Side-chain replacements in a nanobody directed at an MXAN-0049 immunity domain

A surface that mixes charged, polar and aliphatic groups requires a binder to cover nonpolar patches while replacing the hydrogen bonds of the water it displaces. The site studied on the Immunity MXAN-0049 protein domain-containing protein posed this problem. All structures and binding effects described here were predicted rather than measured.

Target sequence: MNFYLIGSLEGFNDLRFPNVEDWQNCMGHAEGLLKQWNPPEMEYIWKKSNRHKHFDLSQFCNPLLTISDKALSILENILIKNGEILDIKSPKGFYFFHCTNIIDALIEKESDIVWLDKERGWVSCINKFVLDKNKIQEQTIFRLPNVNCRYTFYGEEFKNLVLKHHLQGIHFDRYETIIIK

Starting nanobody: EVQLVESGGGVVQPGGSLRLSCAASGFTISDKLMWWYRQAAGIERELIASIFSDDSTYYVDSVKGRFTISRDNSENTMYLQMNSLRAEDTGLYYCAKRRENGYSLGLSLEEYYYWGQGTLVTVSS

Predicted complex (target, then binder):
Amino acid sequence: MNFYLIGSLEGFNDLRFPNVEDWQNCMGHAEGLLKQWNPPEMEYIWKKSNRHKHFDLSQFCNPLLTISDKALSILENILIKNGEILDIKSPKGFYFFHCTNIIDALIEKESDIVWLDKERGWVSCINKFVLDKNKIQEQTIFRLPNVNCRYTFYGEEFKNLVLKHHLQGIHFDRYETIIIK
Amino acid sequence: EVQLVESGGGVVQPGGSLRLSCAASGFTISDKLMWWYRQAAGIERELIASIFSDDSTYYVDSVKGRFTISRDNSENTMYLQMNSLRAEDTGLYYCAKRRENGYSLGLSLEEYYYWGQGTLVTVSS
């Protein structure tokens, strides 16, 4: 079994929160956002762009995955098992996926963790993830609790659906090393 | 209370056509993401067509070019025009709508979506 981190591709007109604090307030929620969710008005990053394509998936608002009507139609079955679909007020035809399946799978002592402040536990990034196979072998999408829950891992079923249906906007070729043992 | 009622199913020969209807009540279908699914005997329900909030459409490969999803907002009804029908198109056809603001983790699609009762399409010689 394999798991992937995803990244946003260039050439798409992503959505952003007009107020960055609203995006920051979405971080780290292990219990989910749905109960108090007020569908936001999002804005396109590029107000006038004839060169940018419409995306089906965007990592721009991580830990929220922005998904199109098409992506939702194809992916919702695996998404709802691992989190929640949050509405967007405008523009129409987009939603957020928020993974609420938190699994403490990182074997820290075998991983390559770049610390901002090790004594306080503040992590800058993780270059190599060593993940506990027994904790994730039955999983399809999960988040680590580490680094304020900013790392979401996507399995082969997700990747295969994205590729098979030509869903645009993300890639699976992140630089981080992922080892499952 | 959201309700969906499919109709228009029947028996048809290979190569024939049928038009299915999905009458909606309890919500307005305009600018909503909606779907047609089908279920053959012994198989899980499969997505076959979507109509998006901007009225653009998506079809799975097995029906592309033969089926057309559309809606009439004045009648609050979604349609599936099925042409060039094949034996493998036989099954129960369902329309579906997602739930807004109430989704909970752990539900199956059968528990999560609003579904109609289905309309039977039989393609046989």

Numbering ran sequentially along each chain, without an antibody scheme. At the outset, binder L33, F52 and S53 surrounded target D69, binder W35 and S50 hydrogen-bonded to target S73, and CDR3 reached target E76, I80 and D87. Each candidate was built from and ranked against the best design so far, called the reference.

The first replacement, L105K, altered a CDR3 leucine resting against target G83. The predicted outcome was improved binding, and this candidate became the reference. The lysine only grazed target I80, but binder S104 now lay against that residue, and binder N101 hydrogen-bonded to the target D87 backbone. A side chain comfortable in water may have let the loop settle differently.

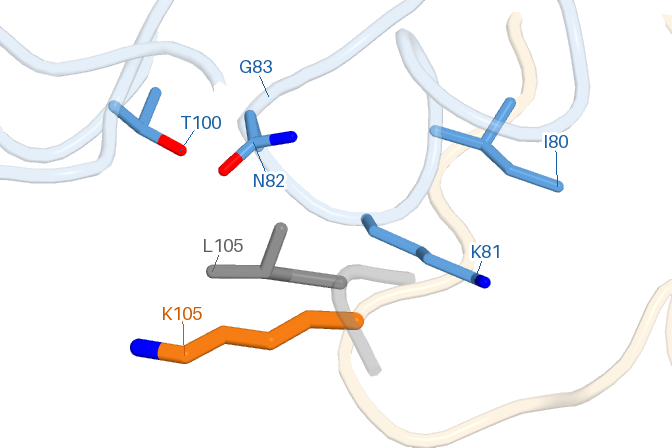
L105K near target I80 and G83, with the old side chain gray, the new one orange and target residues blue. Dashes in these pictures mark polar contacts in a single prediction; some don't hold up in repeat predictions, and the text doesn't count them.

K105P exchanged that lysine, with its slight contact to target I80, for proline. This sharply lowered predicted affinity. No reliable complex emerged, perhaps because proline restricts the backbone and lacks an amide hydrogen.

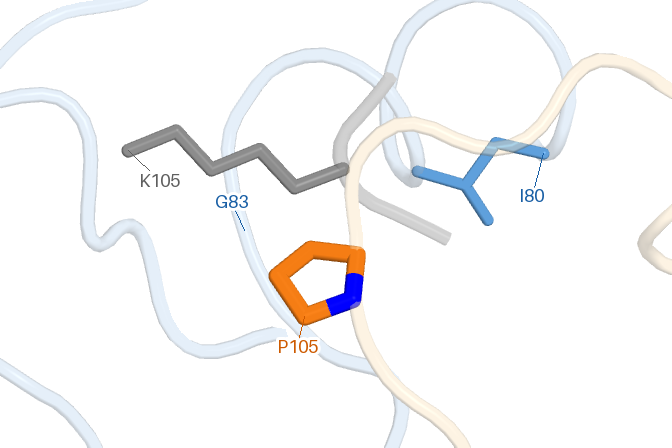
K105P overlaid on the reference pose, beside target I80 and G83.

Y103W and S104F enlarged two CDR3 residues, the first touching target L34 and the second hydrogen-bonded to the target I80 backbone. Predicted affinity went down. The tryptophan found no stable partner, the phenylalanine merely brushed target L34, and binder Y112 lost its bond to target E76, suggesting that the added bulk displaced the loop.

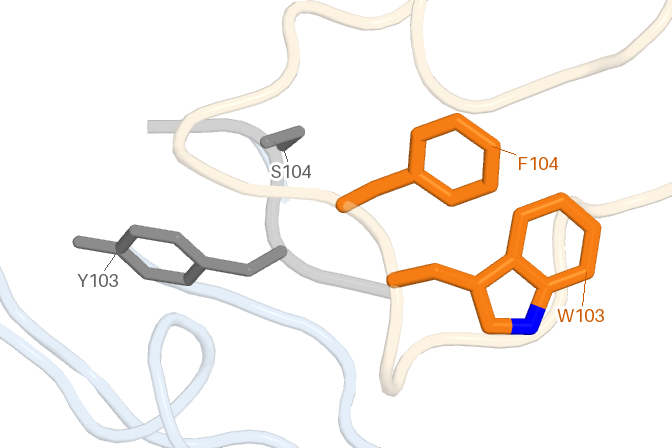
Y103W and S104F, with the reference overlaid on the candidate's pose.

S104G removed the serine side chain that met target I80. The candidate was expected roughly to match the reference, which was retained. Glycine lay loosely near target L34, I80, G83 and E84. Binder Y103 gained a backbone hydrogen bond with target I85 while binder N101 lost one to target D87, changes that may have offset each other.

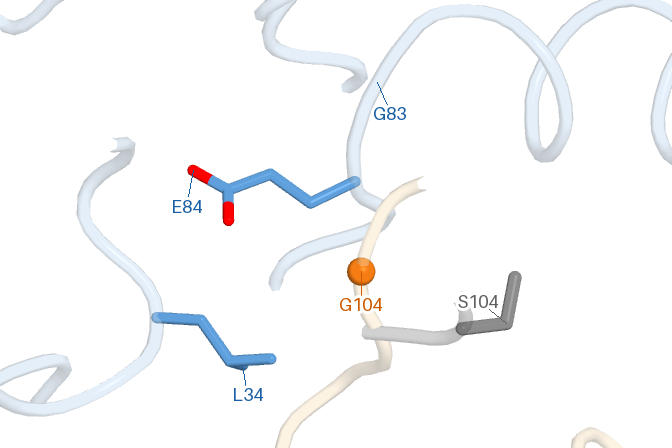
S104G near target L34, G83 and E84, with the reference overlaid on the candidate's pose.

L33P altered a CDR1 leucine nestled against target D69, L72 and Y95, and Y113R a CDR3 tyrosine bonded to target E76. The candidate was modelled as a far worse binder than the reference. Its placement was uncertain, so contacts could not apportion the effect, although losing the leucine's nonpolar cover was a plausible cost.

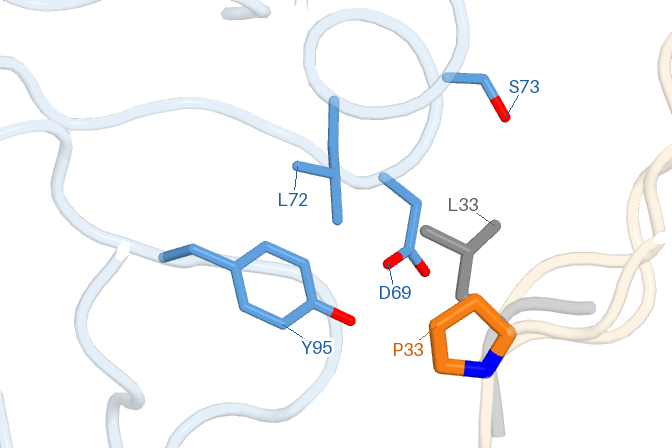
L33P beside target D69, L72, S73 and Y95.

F52N removed a CDR2 ring lying over target D69 and K70, while K105W put a ring in place of the lysine near target I80. Given this pair, greatly diminished binding was expected. No dependable pose was obtained, and either lost packing or added bulk could have been responsible.

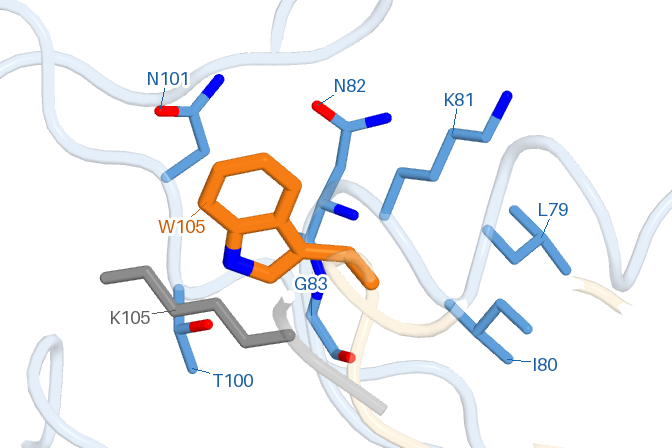
K105W overlaid on the reference pose, near target I80, K81 and G83.

S104R and Y112N changed two residues touching target I80, of which the tyrosine also bonded to target E76. The computed outcome was a decline in binding. Both new residues made only glancing contacts, so the pair apparently gave up packing and hydrogen bonds without compensation.

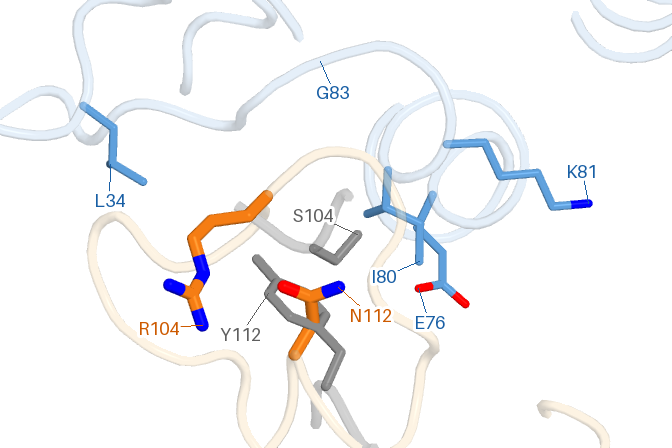
S104R and Y112N with target L34, E76, I80 and G83.

N101W replaced a CDR3 asparagine that touched target L34 and bonded to target D87, and G102R a glycine skimming target L34 and I85. Together they greatly lowered predicted affinity. The binder could not be placed with confidence, possibly because this stretch ran too close to the target for two large side chains.

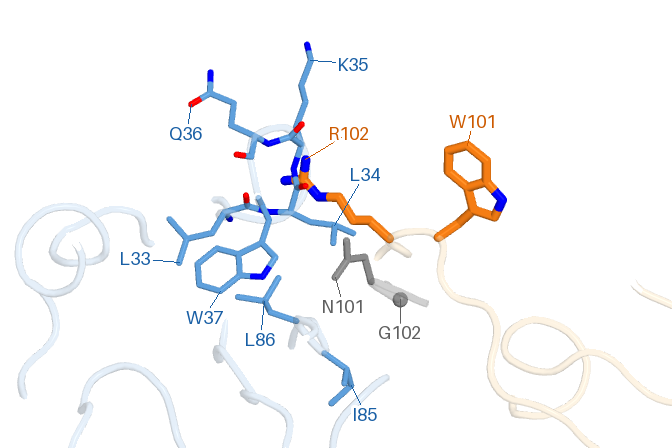
N101W and G102R overlaid on the reference pose, near target L34, W37 and I85.

R99P changed a CDR3 arginine with no persistent target contact, and Y113H the tyrosine that lay against and bonded to target E76. Predicted affinity rose greatly, and both replacements were carried forward. Histidine preserved both interactions, while proline made no lasting contact. Binder W35 and L109 closed onto target E76, although binder Y112 lost its hydrogen bond there. A stiffer loop, a smaller ring or both might explain the gain.

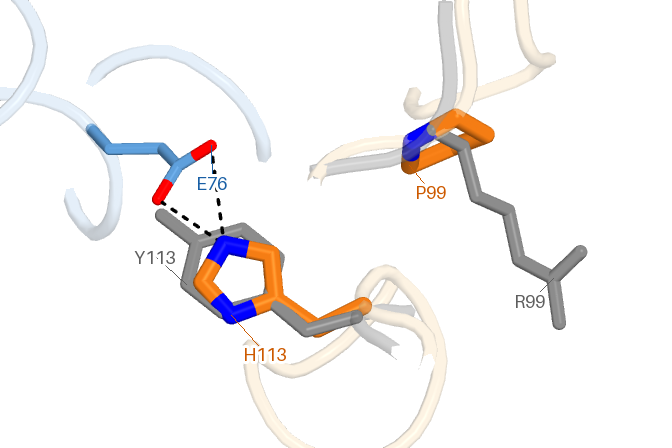
R99P and Y113H with target E76.

S53D altered a CDR2 serine bonded to target D69 and the target G93 backbone, and L109F a CDR3 leucine against target E76 and I80. The reference was predicted to remain much the better binder. No trustworthy pose resulted, but placing a carboxylate beside target D69 would plausibly cause repulsion, whatever the phenylalanine contributed.

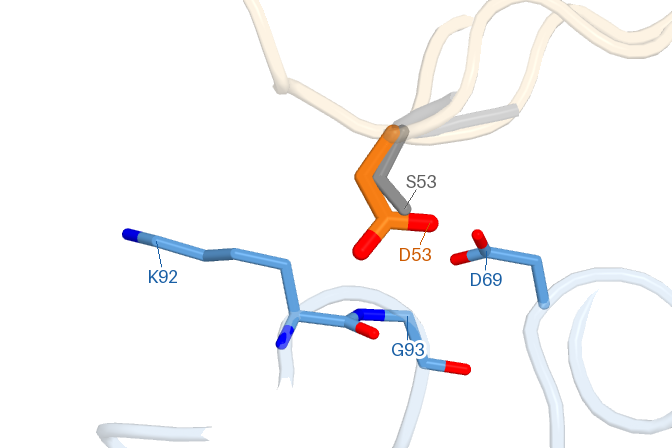
S53D overlaid on the reference pose, beside target D69, K92 and G93.

F52H and S53K changed the ring covering target D69 and K70 together with that same serine. The candidate was computed to be a far worse binder. Histidine kept the ring's contacts and lysine reached target G93 and Y95, but the serine's side-chain bonds vanished and binder R98 no longer lay against target Y95. A long cation seemed a poor substitute for a short hydroxyl, although the more polar ring may also have mattered.

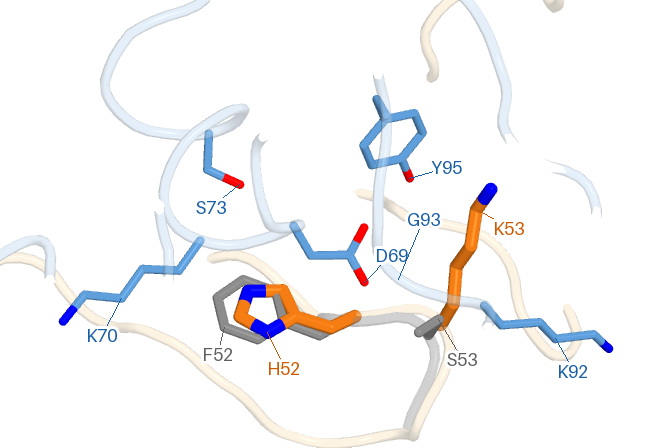
F52H and S53K among target D69, K70, G93 and Y95.

S50Y replaced the CDR2 serine bonded to target S73, and H113V the histidine bonded to target E76. With both in place, binding was expected to be severely diminished. The complex could not be modelled reliably. Tyrosine may have been too large for the serine's space, and a valine side chain cannot hydrogen-bond.

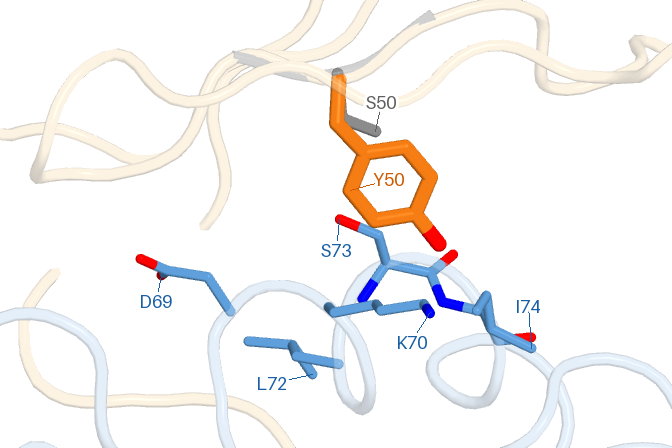
S50Y overlaid on the reference pose, near target K70, S73 and I74.

S104G was next paired with L109K. The serine had touched target I80 and bonded to the target G83 backbone, while the leucine lay against target E76 and I80. The predicted result was an improvement, and the pair entered the reference. Glycine again made only light contacts, lysine hydrogen-bonded to target N77, and binder N101 gained contact with target P39 and a backbone pairing with target D87. Since S104G alone had been about neutral earlier, the benefit may have depended on the lysine or on the intervening changes to CDR3.

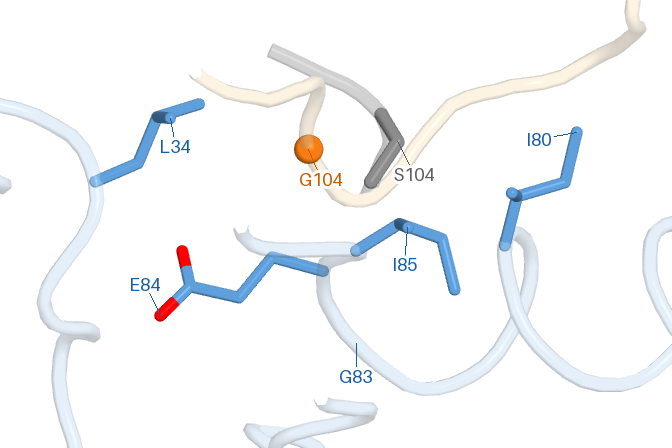
S104G near target L34, I80, G83 and I85.

K109L withdrew the lysine bonded to target N77, and Y112E replaced a tyrosine now scarcely reaching target I80. This left predicted affinity about unchanged, and the reference stood. Leucine spread over target E76, N77 and I80, and glutamate also met target I80, so packing may have compensated for the lost bond.

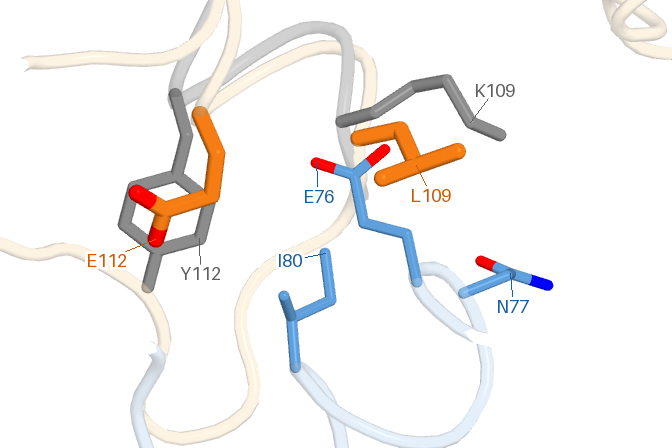
K109L and Y112E with target E76, N77 and I80.

N101D placed a charge on the binder residue that touched target P39 and paired with the target D87 backbone. Predicted affinity fell. The aspartate lost those interactions and only skirted target L34 and D87. Because the two side chains are nearly identical in shape, repulsion from target D87 was the likely cause.

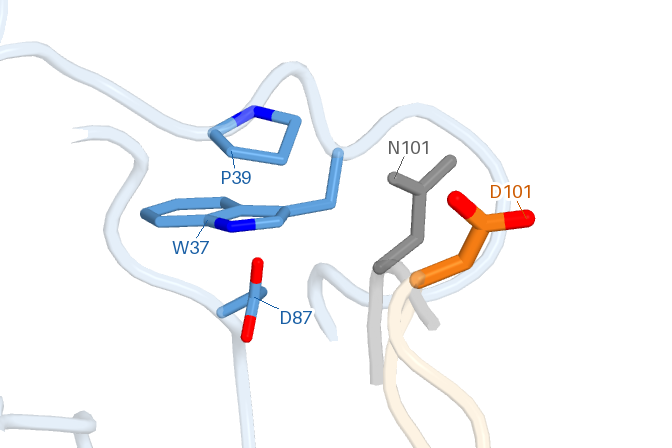
Binder N101D beside target W37, P39 and D87.

F52Y added a hydroxyl to the ring over target D69 and K70, and Y112M replaced the tyrosine at the edge of target I80. The reference was expected to bind far better than this candidate. The new ring kept its contacts and methionine settled against target I80, but binder S50 lost its bond to target S73 and binder Y58 its contact with target I74. These losses hinted at a disturbed CDR2, without isolating either replacement.

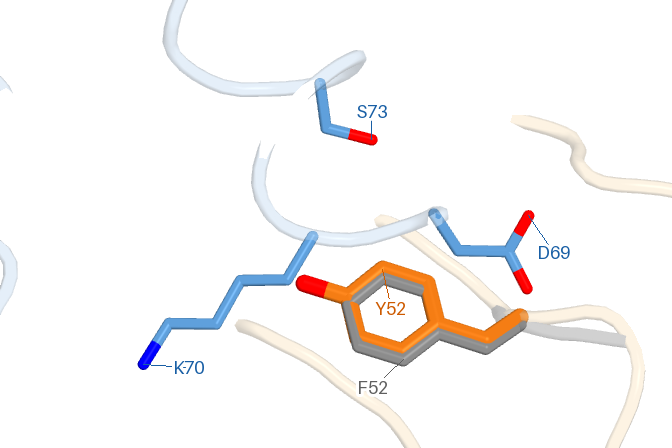
F52Y beside target D69, K70 and S73.

K105S shortened a lysine that by now lay against target G83 and paired with its backbone, while H113Y restored tyrosine at the position bonded to target E76. The candidate was predicted to be a far worse binder than the reference. Serine kept the backbone bond but lost the packing, and tyrosine both bonded to and touched target E76. These modest differences did not explain so large a decline.

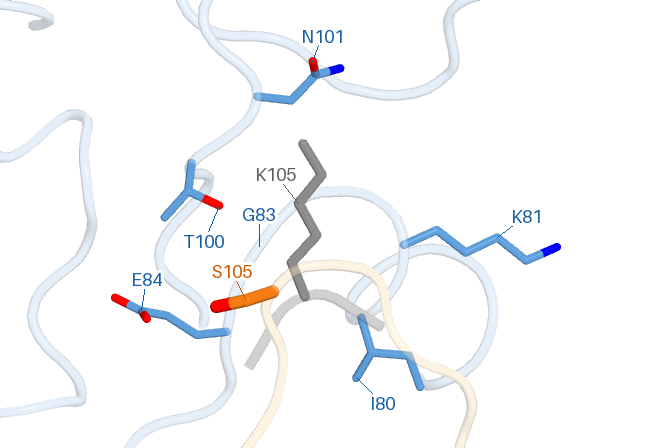
K105S near target I80, G83 and E84.

The best design overall therefore carried R99P, S104G, L105K, L109K and Y113H, all in CDR3. It had a confidently modelled interface and was predicted to bind far better than the start.

Final nanobody: EVQLVESGGGVVQPGGSLRLSCAASGFTISDKLMWWYRQAAGIERELIASIFSDDSTYYVDSVKGRFTISRDNSENTMYLQMNSLRAEDTGLYYCAKRPENGYGKGLSKEEYHYWGQGTLVTVSS

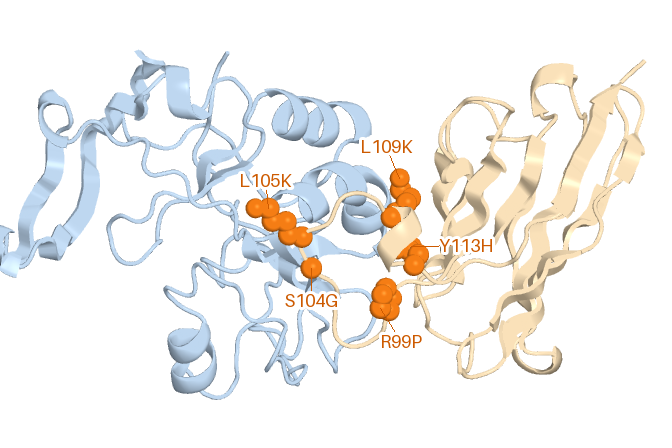
The final complex, with the target pale blue, the binder pale orange and side chains differing from the start as orange spheres.

Along the target helix bearing D69 and S73, the predictions favored a binder with nonpolar cover from L33, L47, F52 and Y58, and hydrogen bonds from W35 and the small hydroxyls of S50 and S53. Every candidate altering binder position 33, 50, 52 or 53 ranked far lower, though each carried two replacements. Near target D87, they favored a neutral amide at binder position 101, alongside the salt bridge from binder R98, which was never varied. Target E76 was met by polar rings at binder positions 103 and 113, with histidine preferred at 113 in company with proline at 99.

Elsewhere in CDR3, the predictions favored a small residue at 104 and lysine at 105, in a loop whose backbone paired with target I80, G83, I85 and D87. Binder position 109 accommodated lysine or leucine in the combinations examined. The clearest features to avoid were an acid at binder position 101 and proline at 105, followed, on the weaker evidence of paired replacements, by charge at 53 and bulk at 50, 101, 102 or 104.